# Tuning an antibody against a DUF1398 protein

The target is a DUF1398 domain-containing protein from Bacteroidota: MSTEEVIKQAYATARNYPDLAQKLVEAGIQSYTVEVSSSTILYRLANGKTLLHAREIEPRAIATVFDETDTIQAIRANQQGKTDYPQFMEGIAQAGVRFYDAILTGTNKRVIYVGIGGHYDETIPIA

The starting binder is an antibody Fv: VH: QVQLVQSGAEVKKPGASVKVSCKGSGYTFTSYNIHWVRQAPGQRLEWIGEIVPSFGSAKYNQKFKGRVTLTVDISASTAYMELSSLRSEDTAVYYCARGIFGQGFDIWGQGTLVTVSS VL: DVVMTQSPLSLPVTPGEPASISCRSSQSLLDMYGVSLLNWYLQKPGQSPQLLIYGASYRASGVPDRFSGSGSGTDFTLKISRVEAEDVGVYYCMQHYYFPYTFGQGTKVEIK

Predicted structure:
Amino acid sequence: MSTEEVIKQAYATARNYPDLAQKLVEAGIQSYTVEVSSSTILYRLANGKTLLHAREIEPRAIATVFDETDTIQAIRANQQGKTDYPQFMEGIAQAGVRFYDAILTGTNKRVIYVGIGGHYDETIPIA
Amino acid sequence: QVQLVQSGAEVKKPGASVKVSCKGSGYTFTSYNIHWVRQAPGQRLEWIGEIVPSFGSAKYNQKFKGRVTLTVDISASTAYMELSSLRSEDTAVYYCARGIFGQGFDIWGQGTLVTVSS
Amino acid sequence: DVVMTQSPLSLPVTPGEPASISCRSSQSLLDMYGVSLLNWYLQKPGQSPQLLIYGASYRASGVPDRFSGSGSGTDFTLKISRVEAEDVGVYYCMQHYYFPYTFGQGTKVEIK
């Protein structure tokens, strides 16, 4: 089974985000970046190896300047089940998030949301 | 054994309310969402809403226009659906189902028949 | 709301023969991770629905390998390679990518 298929299976079978993070680590993923406008994902593995997953979709508009309060609100709404994933992505785009990076290995596991003028980072909870 | 067990059938008059319970067992209740789905006679399945037990927060299908309230009692591992201002077209079997992040609904309750008649 | 359309709505089958059910979505269900959030359920007579397929093509635990799902984005197919008497009931597709979650009309599979 290819690394790409193992990653896809992790997303399909995960019970929640901490479980997804664990499954991605088991597939050899150390971190990944999501480009919010295009939903392109760059996975990073050991020894500088990468896997790029790009989609042919309409890019979403990103607000010019990062707003931390709106970013947190979008994250919490999704965690509370009030938004589906497309609504979550639109919410962080409107908050000015240009990309986010998930750090799945090491002592400081977290997701970092980045835009022009700011960022917000949040610890990945234990599964 | 993972189970969702619902309360028994109800007969109600128009304008009344009904509260259906859904008790989970065999798993950690707060680790999964609970969804509610109904099936009127001869109709397709219809999603009513979802509750996230760890937050107590709910998302509703707007079709129900604020007539539905979802709650949980974590200490009893039980979810509740209350539907108010009942109409005859609310006659249906009401199901609860356990939600998994990437897999939708995996385990369903046995269903609760709610009959609304004058 | 995402409209889910199944065909056929009624499917009489002979035991031992294959069956195929189509489901179409009014919007793409393909998420950014490459998974289509489309499930198949079977509701046997007098029973609650049971999960057969999730993620368009993954069999749920305990589901026989005669059931297979395929498709991506908007067009999906459930296949039963050899129908058995226990496979009768109503088959539903469901999308869970967009709120509200929505189901197809159902396909009633019967032994003829």

The prefixes H: and L: mark the heavy and light chains, and residues without a prefix belong to the target. Numbering runs sequentially along each chain rather than following an antibody scheme.

The site has three parts. A helix and the loop after it present Lys8, Tyr11, Ala12 and Arg15. Strands carry Ser39, Ile41 and His53, with Arg55 on an adjoining loop. A stretch of helix and loop then runs from Gln79 to Met89.

Each step mutates the parent sequence, meaning the best design so far, and is judged against it. Every structure and binding effect here is a computer prediction rather than a measurement.

## Step 1: L:Y58Q

Problem: What happens when a CDR-L2 tyrosine becomes glutamine, which is polar but has no ring?

Solution: Computed binding goes down sharply. L:Tyr58 rests against Gln9 and Ala12, whereas the variant cannot be placed reliably. The flat ring probably covers this helix in a way that a flexible amide cannot.

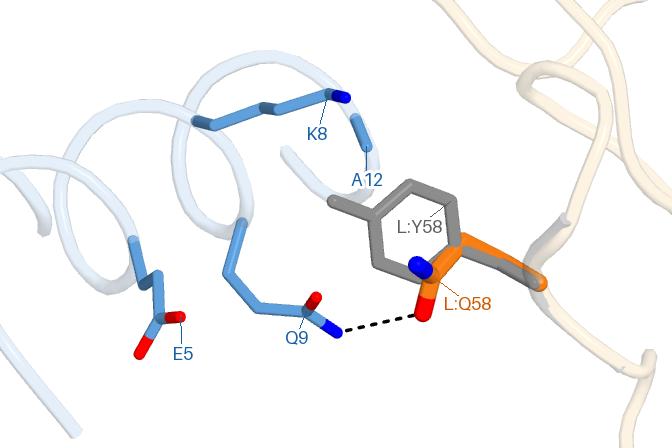
L:Y58Q near Glu5, Lys8, Gln9 and Ala12, with the old side chain gray, the new one orange and target residues blue. Dashes in these pictures mark polar contacts in a single prediction; only those that persist from model to model count as bonds in the text.

## Step 2: L:D31E

Problem: Does it matter if an acidic side chain in CDR-L1 grows by one carbon?

Solution: Computed binding is essentially unchanged, so the parent sequence stays. L:Asp31 hydrogen-bonds to Arg55 through its backbone, while glutamate only grazes Tyr11 and Arg55. The H:Ile100 contact with Arg15 and the L:Tyr33 hydrogen bond to Tyr85 also disappear, apparently at little cost.

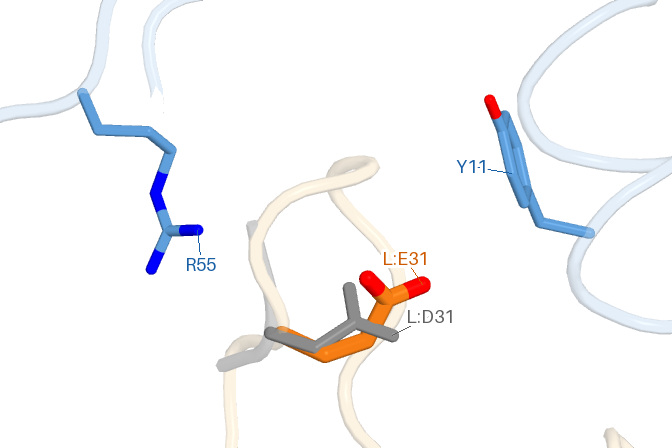
L:D31E beside Tyr11 and Arg55.

## Step 3: L:V35Y

Problem: How does the design fare with a large aromatic replacing a compact CDR-L1 valine?

Solution: It underperforms badly in silico. L:Val35 sits against Lys8 and Ala12, and the tyrosine variant yields no dependable pose. The space beside the helix may be too tight for a ring.

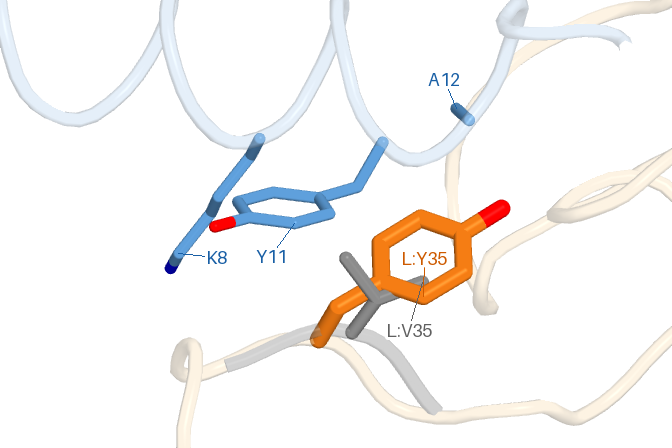
L:V35Y with Lys8, Tyr11 and Ala12.

## Step 4: L:F99N

Problem: What follows from exchanging a CDR-L3 phenylalanine for a small, polar asparagine?

Solution: Computed binding drops steeply. L:Phe99 lies against Thr83 and Asp84 and makes a backbone hydrogen bond to Asp84. The variant's placement is uncertain, but asparagine could offer the same backbone bond, so the missing ring is the likelier cause.

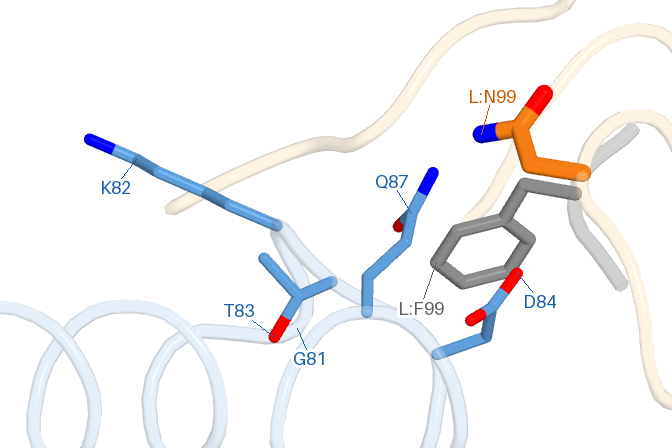
L:F99N, overlaid on the parent sequence's pose, near Gly81, Lys82, Thr83, Asp84 and Gln87.

## Step 5: L:Y33M + L:G34H

Problem: Suppose adjacent CDR-L1 residues change, tyrosine to methionine and glycine to histidine. What is the effect?

Solution: The pair underperforms by a wide margin in silico. L:Tyr33 contacts Tyr11, Ile41 and Tyr85 and hydrogen-bonds to the last, while the L:Gly34 backbone bonds to Lys8. No trustworthy pose emerges for the variant. Losing the ring, losing glycine's backbone freedom, or both could be responsible.

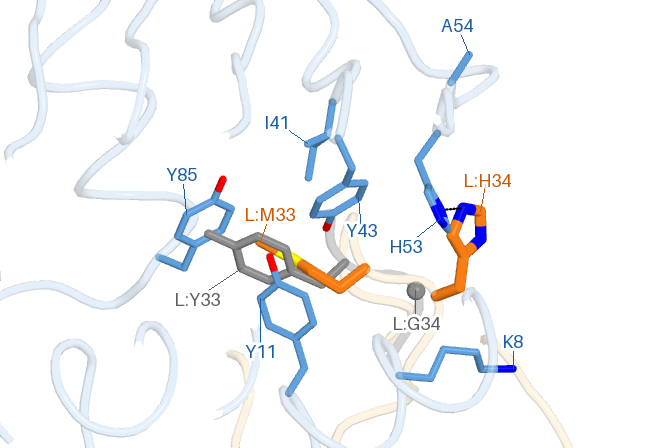
L:Y33M + L:G34H among target residues including Lys8, Tyr11, Ile41 and Tyr85.

## Step 6: H:F101M + H:F105L

Problem: What if two CDR-H3 phenylalanines give way to nonaromatic hydrophobic residues?

Solution: Computed binding goes up strongly, and this becomes the parent sequence. H:Met101 keeps the ring's contacts with Ala14 and Asn16 and the backbone hydrogen bond with Arg15. It no longer packs against Arg15, and L:Tyr58 loses Gln9. Position H:105 has no persistent target contact before or after.

These contacts do not explain the gain. Methionine may fit the surface more easily, or leucine may reshape the loop's base.

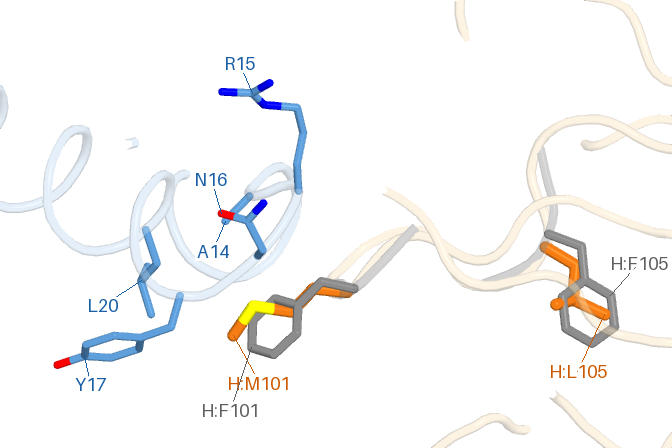
H:F101M + H:F105L with Ala14, Arg15, Asn16, Tyr17 and Leu20.

## Step 7: L:M32D

Problem: How does a short, charged aspartate compare with a hydrophobic methionine in CDR-L1?

Solution: Aspartate outperforms it in silico and is carried forward. L:Met32 touches Val34, Ser39, Ile41, Tyr85 and Met89. L:Asp32 gives up Val34, Ile41 and Met89, but hydrogen-bonds to Ser39 and Tyr85 and forms a salt bridge with Arg55. The backbone bond to His53 survives, and L:Tyr97 gains contact with Tyr85. Matching these polar groups appears to be worth more than the lost hydrophobic packing.

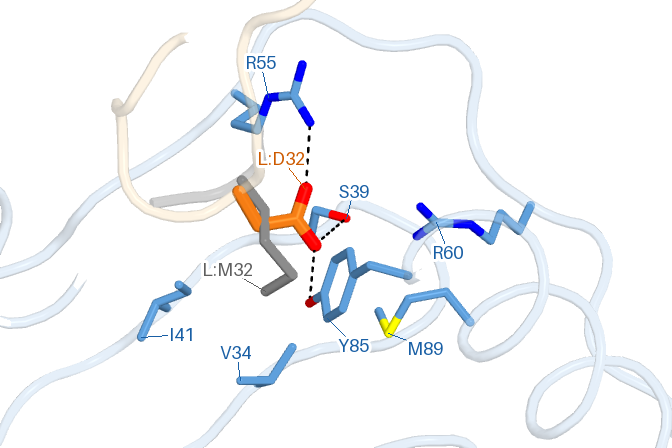
L:M32D amid Val34, Ser39, Ile41, Arg55, Arg60, Tyr85 and Met89.

## Step 8: H:S31D + H:M101F

Problem: What comes of adding an acid to CDR-H1 while restoring phenylalanine at H:101?

Solution: Computed binding goes down. H:Ser31 only brushes Asn16, whereas aspartate forms a salt bridge with Arg15. Phenylalanine packs against Arg15 again, but lacks methionine's backbone bond to it and the reach to Leu20 that methionine now shows. Together with step 6, this suggests a preference for methionine, although neither step isolates it.

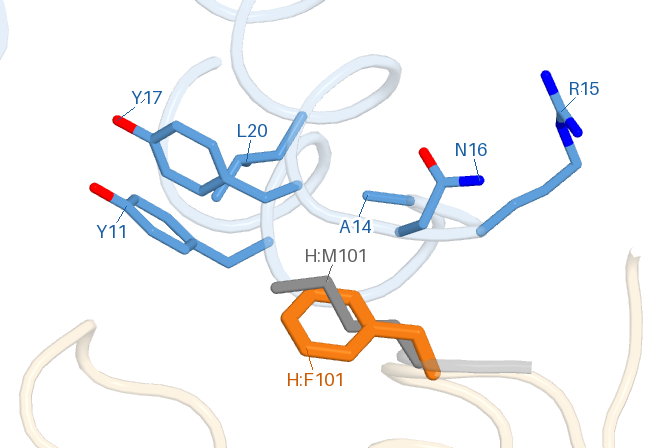
H:M101F with Tyr11, Ala14, Arg15, Asn16, Tyr17 and Leu20.

## Step 9: L:D31T + L:Y97R

Problem: CDR-L1 loses an acid and CDR-L3 trades a ring for arginine. Where does that leave the design?

Solution: It performs about equally in silico, and neither mutation is kept. Threonine, like aspartate, scarcely meets Arg55. L:Arg97 retains the tyrosine's contact with Pro86, loses Tyr85 and brings a like charge near Arg55. The L:Asp32 bond to Tyr85 and the L:Tyr33 contact with Ile41 also go. The contacts leave it unclear why this costs so little.

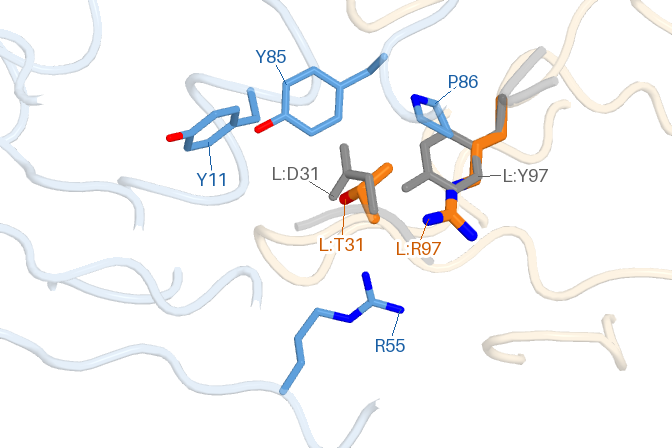
L:D31T + L:Y97R near Tyr11, Arg55, Tyr85 and Pro86.

## Step 10: L:L30R + L:V35G

Problem: Within CDR-L1, what results when leucine becomes arginine and valine becomes glycine?

Solution: The variant underperforms in silico. Position L:30 keeps its backbone bond to Arg55, but L:Gly35 hardly reaches Lys8, against which valine packs. Alongside step 3, this suggests that L:35 suits a medium-sized side chain, though the new positive charge near Arg55 may also contribute.

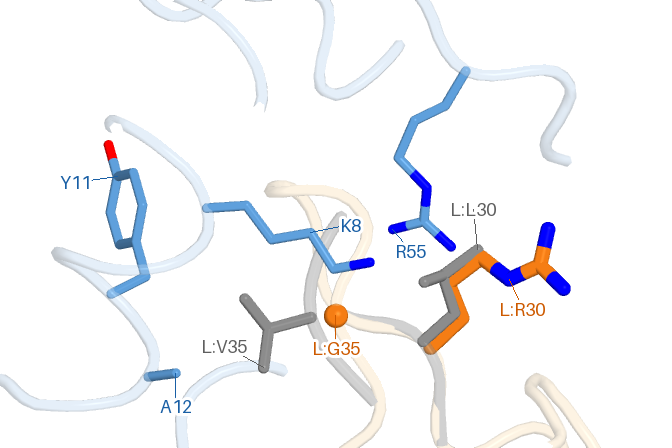
L:L30R + L:V35G with Lys8, Tyr11, Ala12 and Arg55.

## Step 11: L:D31K + L:Y98K

Problem: What do two new lysines do, one in CDR-L1 and one in CDR-L3?

Solution: They send computed binding far down. Position L:31 goes from skimming Arg55 to packing against Tyr85, while L:Lys98 loses the tyrosine's contact with Pro86 and only grazes Asp84. L:Asp32 parts from Ser39 and His53 and meets Tyr11, and L:Tyr33 picks up Glu4 and Ile7. CDR-L1 seems to slide off its polar anchors, and either lysine could be the cause.

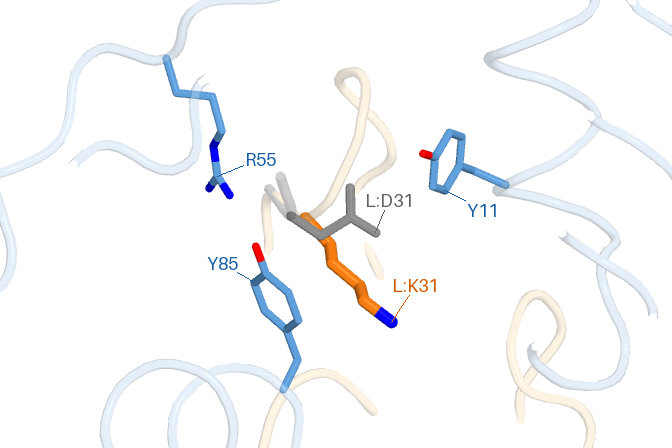
L:D31K beside Tyr11, Arg55 and Tyr85.

## Step 12: H:S57V + L:Y33F

Problem: Both mutations remove a hydroxyl, one from CDR-H2 and one from CDR-L1. How does the design respond?

Solution: Computed binding falls. H:Val57 touches Gln80 and Lys82 but cannot reproduce serine's hydrogen bond to the Gln80 backbone, and H:Phe55 loses Gln79. L:Phe33 keeps Tyr11 and Ile41 and adds Tyr85. The visible losses point toward the heavy-chain mutation without proving it responsible.

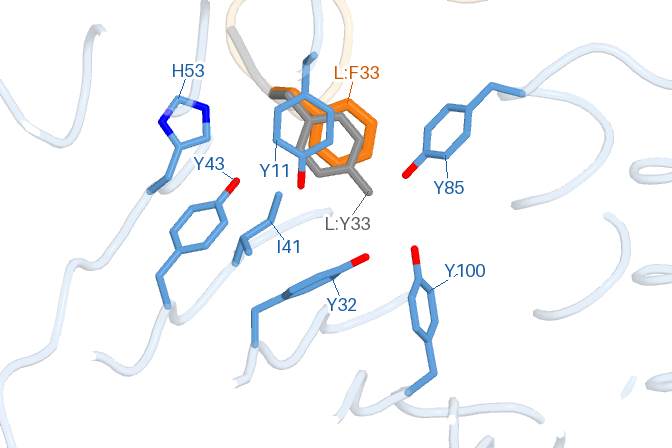
L:Y33F among target residues including Tyr11, Tyr32, Ile41 and Tyr85.

## Step 13: H:S57T + L:F99S

Problem: What if that CDR-H2 serine becomes threonine while the CDR-L3 phenylalanine becomes serine?

Solution: This pair underperforms heavily in silico. H:Thr57 preserves the bond to Gln80 and adds contact with Lys82. L:Ser99 keeps the backbone bond to Asp84 but loses the packing against Thr83 and Asp84. As in step 4, the missing ring is the probable cause.

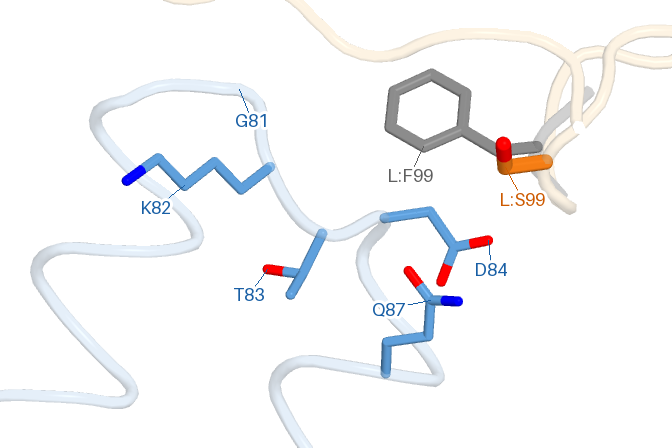
L:F99S with Gly81, Lys82, Thr83, Asp84 and Gln87.

## Step 14: H:Y32R + H:I100P

Problem: How do an arginine in CDR-H1 and a proline in CDR-H3 affect the design?

Solution: Computed binding goes down a long way. H:Tyr32 and H:Ile100 both press against Arg15, and their replacements hardly reach it. Arginine may repel that residue, and proline may distort CDR-H3, but the two effects cannot be separated here.

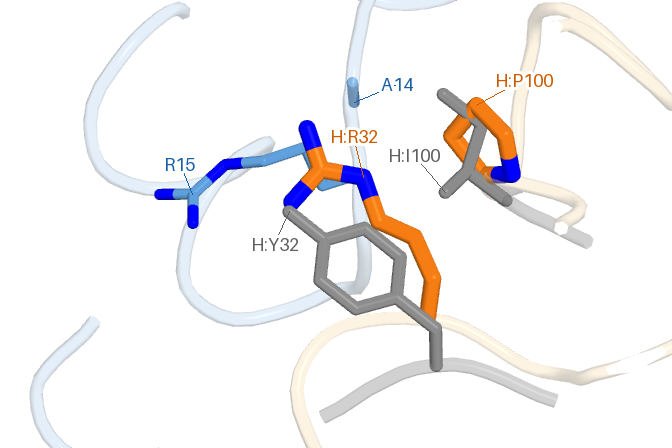
H:Y32R + H:I100P near Ala14 and Arg15.

## Step 15: H:K59Q + L:V35R

Problem: What happens when CDR-H2 loses a positive charge and CDR-L1 gains one?

Solution: The design underperforms severely in silico. H:Gln59 still bonds to the Lys82 backbone but lacks lysine's packing there. L:Arg35 leaves valine's partner, Lys8, to lie against Tyr11 and bond to its backbone. The result again fits a preference for a compact residue at L:35, though H:K59Q may share the cost.

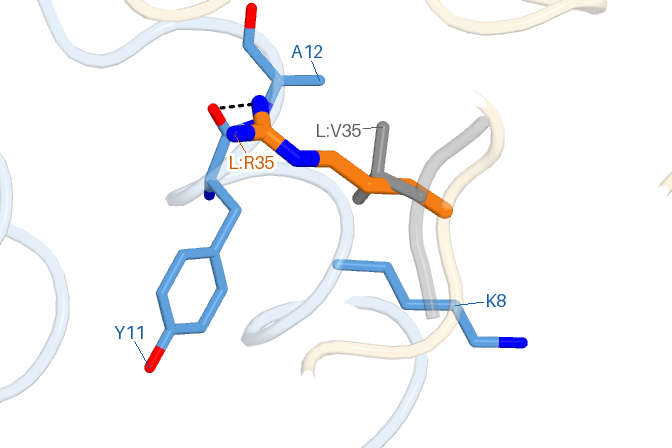
L:V35R with Lys8, Tyr11 and Ala12.

## Step 16: H:F55Y + L:D31N

Problem: A CDR-H2 ring gains a hydroxyl, and a CDR-L1 acid becomes an amide. What follows?

Solution: Computed binding goes up, and both mutations are kept. H:Tyr55 covers Gln79 and Gln80 just as phenylalanine does, and L:Asn31 adds only a faint touch of Tyr11 to that of Arg55. The clearer changes lie nearby: L:Tyr33 gains contact with Leu20 and a hydrogen bond to the target's Tyr32, and L:Leu37 meets Tyr11. CDR-L1 may be seated better, but neither mutation can be credited alone.

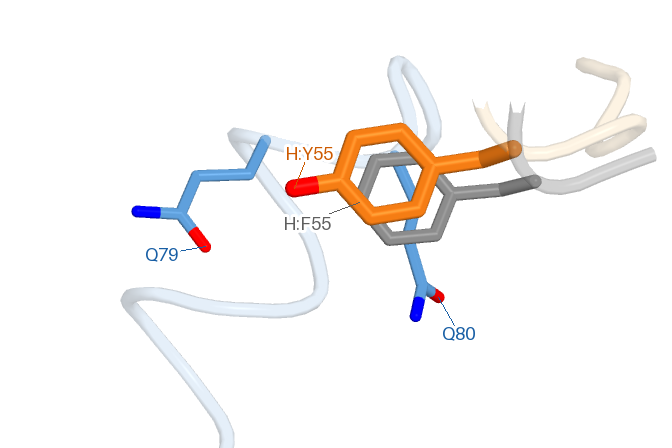
H:F55Y beside Gln79 and Gln80.

## The resulting design

The best design comes from step 16 and far outperforms the start in silico. It carries H:F55Y + H:F101M + H:F105L + L:D31N + L:M32D.

Its sequence is: VH: QVQLVQSGAEVKKPGASVKVSCKGSGYTFTSYNIHWVRQAPGQRLEWIGEIVPSYGSAKYNQKFKGRVTLTVDISASTAYMELSSLRSEDTAVYYCARGIMGQGLDIWGQGTLVTVSS VL: DVVMTQSPLSLPVTPGEPASISCRSSQSLLNDYGVSLLNWYLQKPGQSPQLLIYGASYRASGVPDRFSGSGSGTDFTLKISRVEAEDVGVYYCMQHYYFPYTFGQGTKVEIK

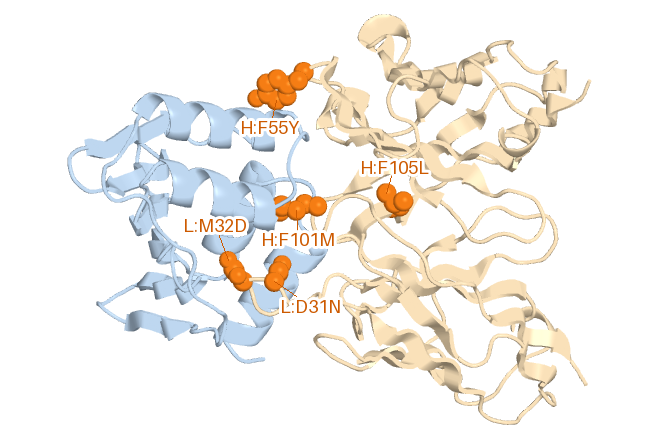
The final complex, with the target pale blue, the binder pale orange and side chains that differ from the start as orange spheres.

## What this target wants from a binder

Along the target's first helix and the following loop, the predictions favor a tyrosine at L:58, a compact valine at L:35, and H:Tyr32 and H:Ile100 against Arg15. They also favor flexible H:Met101, introduced together with H:Leu105, reaching Leu20 while its backbone bonds to Arg15.

Near the strands, they favor a short acid at L:32 to engage Ser39, Tyr85 and Arg55, beside a tyrosine at L:33 that covers Tyr11 and Ile41. Position L:31 is more permissive, with asparagine appearing in the best combination.

Along Gln79 to Pro86, the favored designs keep aromatic rings at H:55, L:98 and especially L:99, a small hydroxyl side chain at H:57, and lysine at H:59.

The predictions argue against removing the rings at L:58 and L:99 or making L:35 much larger or smaller. Added positive charges also call for caution at this site, which already holds Lys8, Arg15 and Arg55: they appear only in paired mutations, but none of those pairs raises computed binding. Judge any new salt bridge or hydrogen bond together with the contacts that are lost alongside it.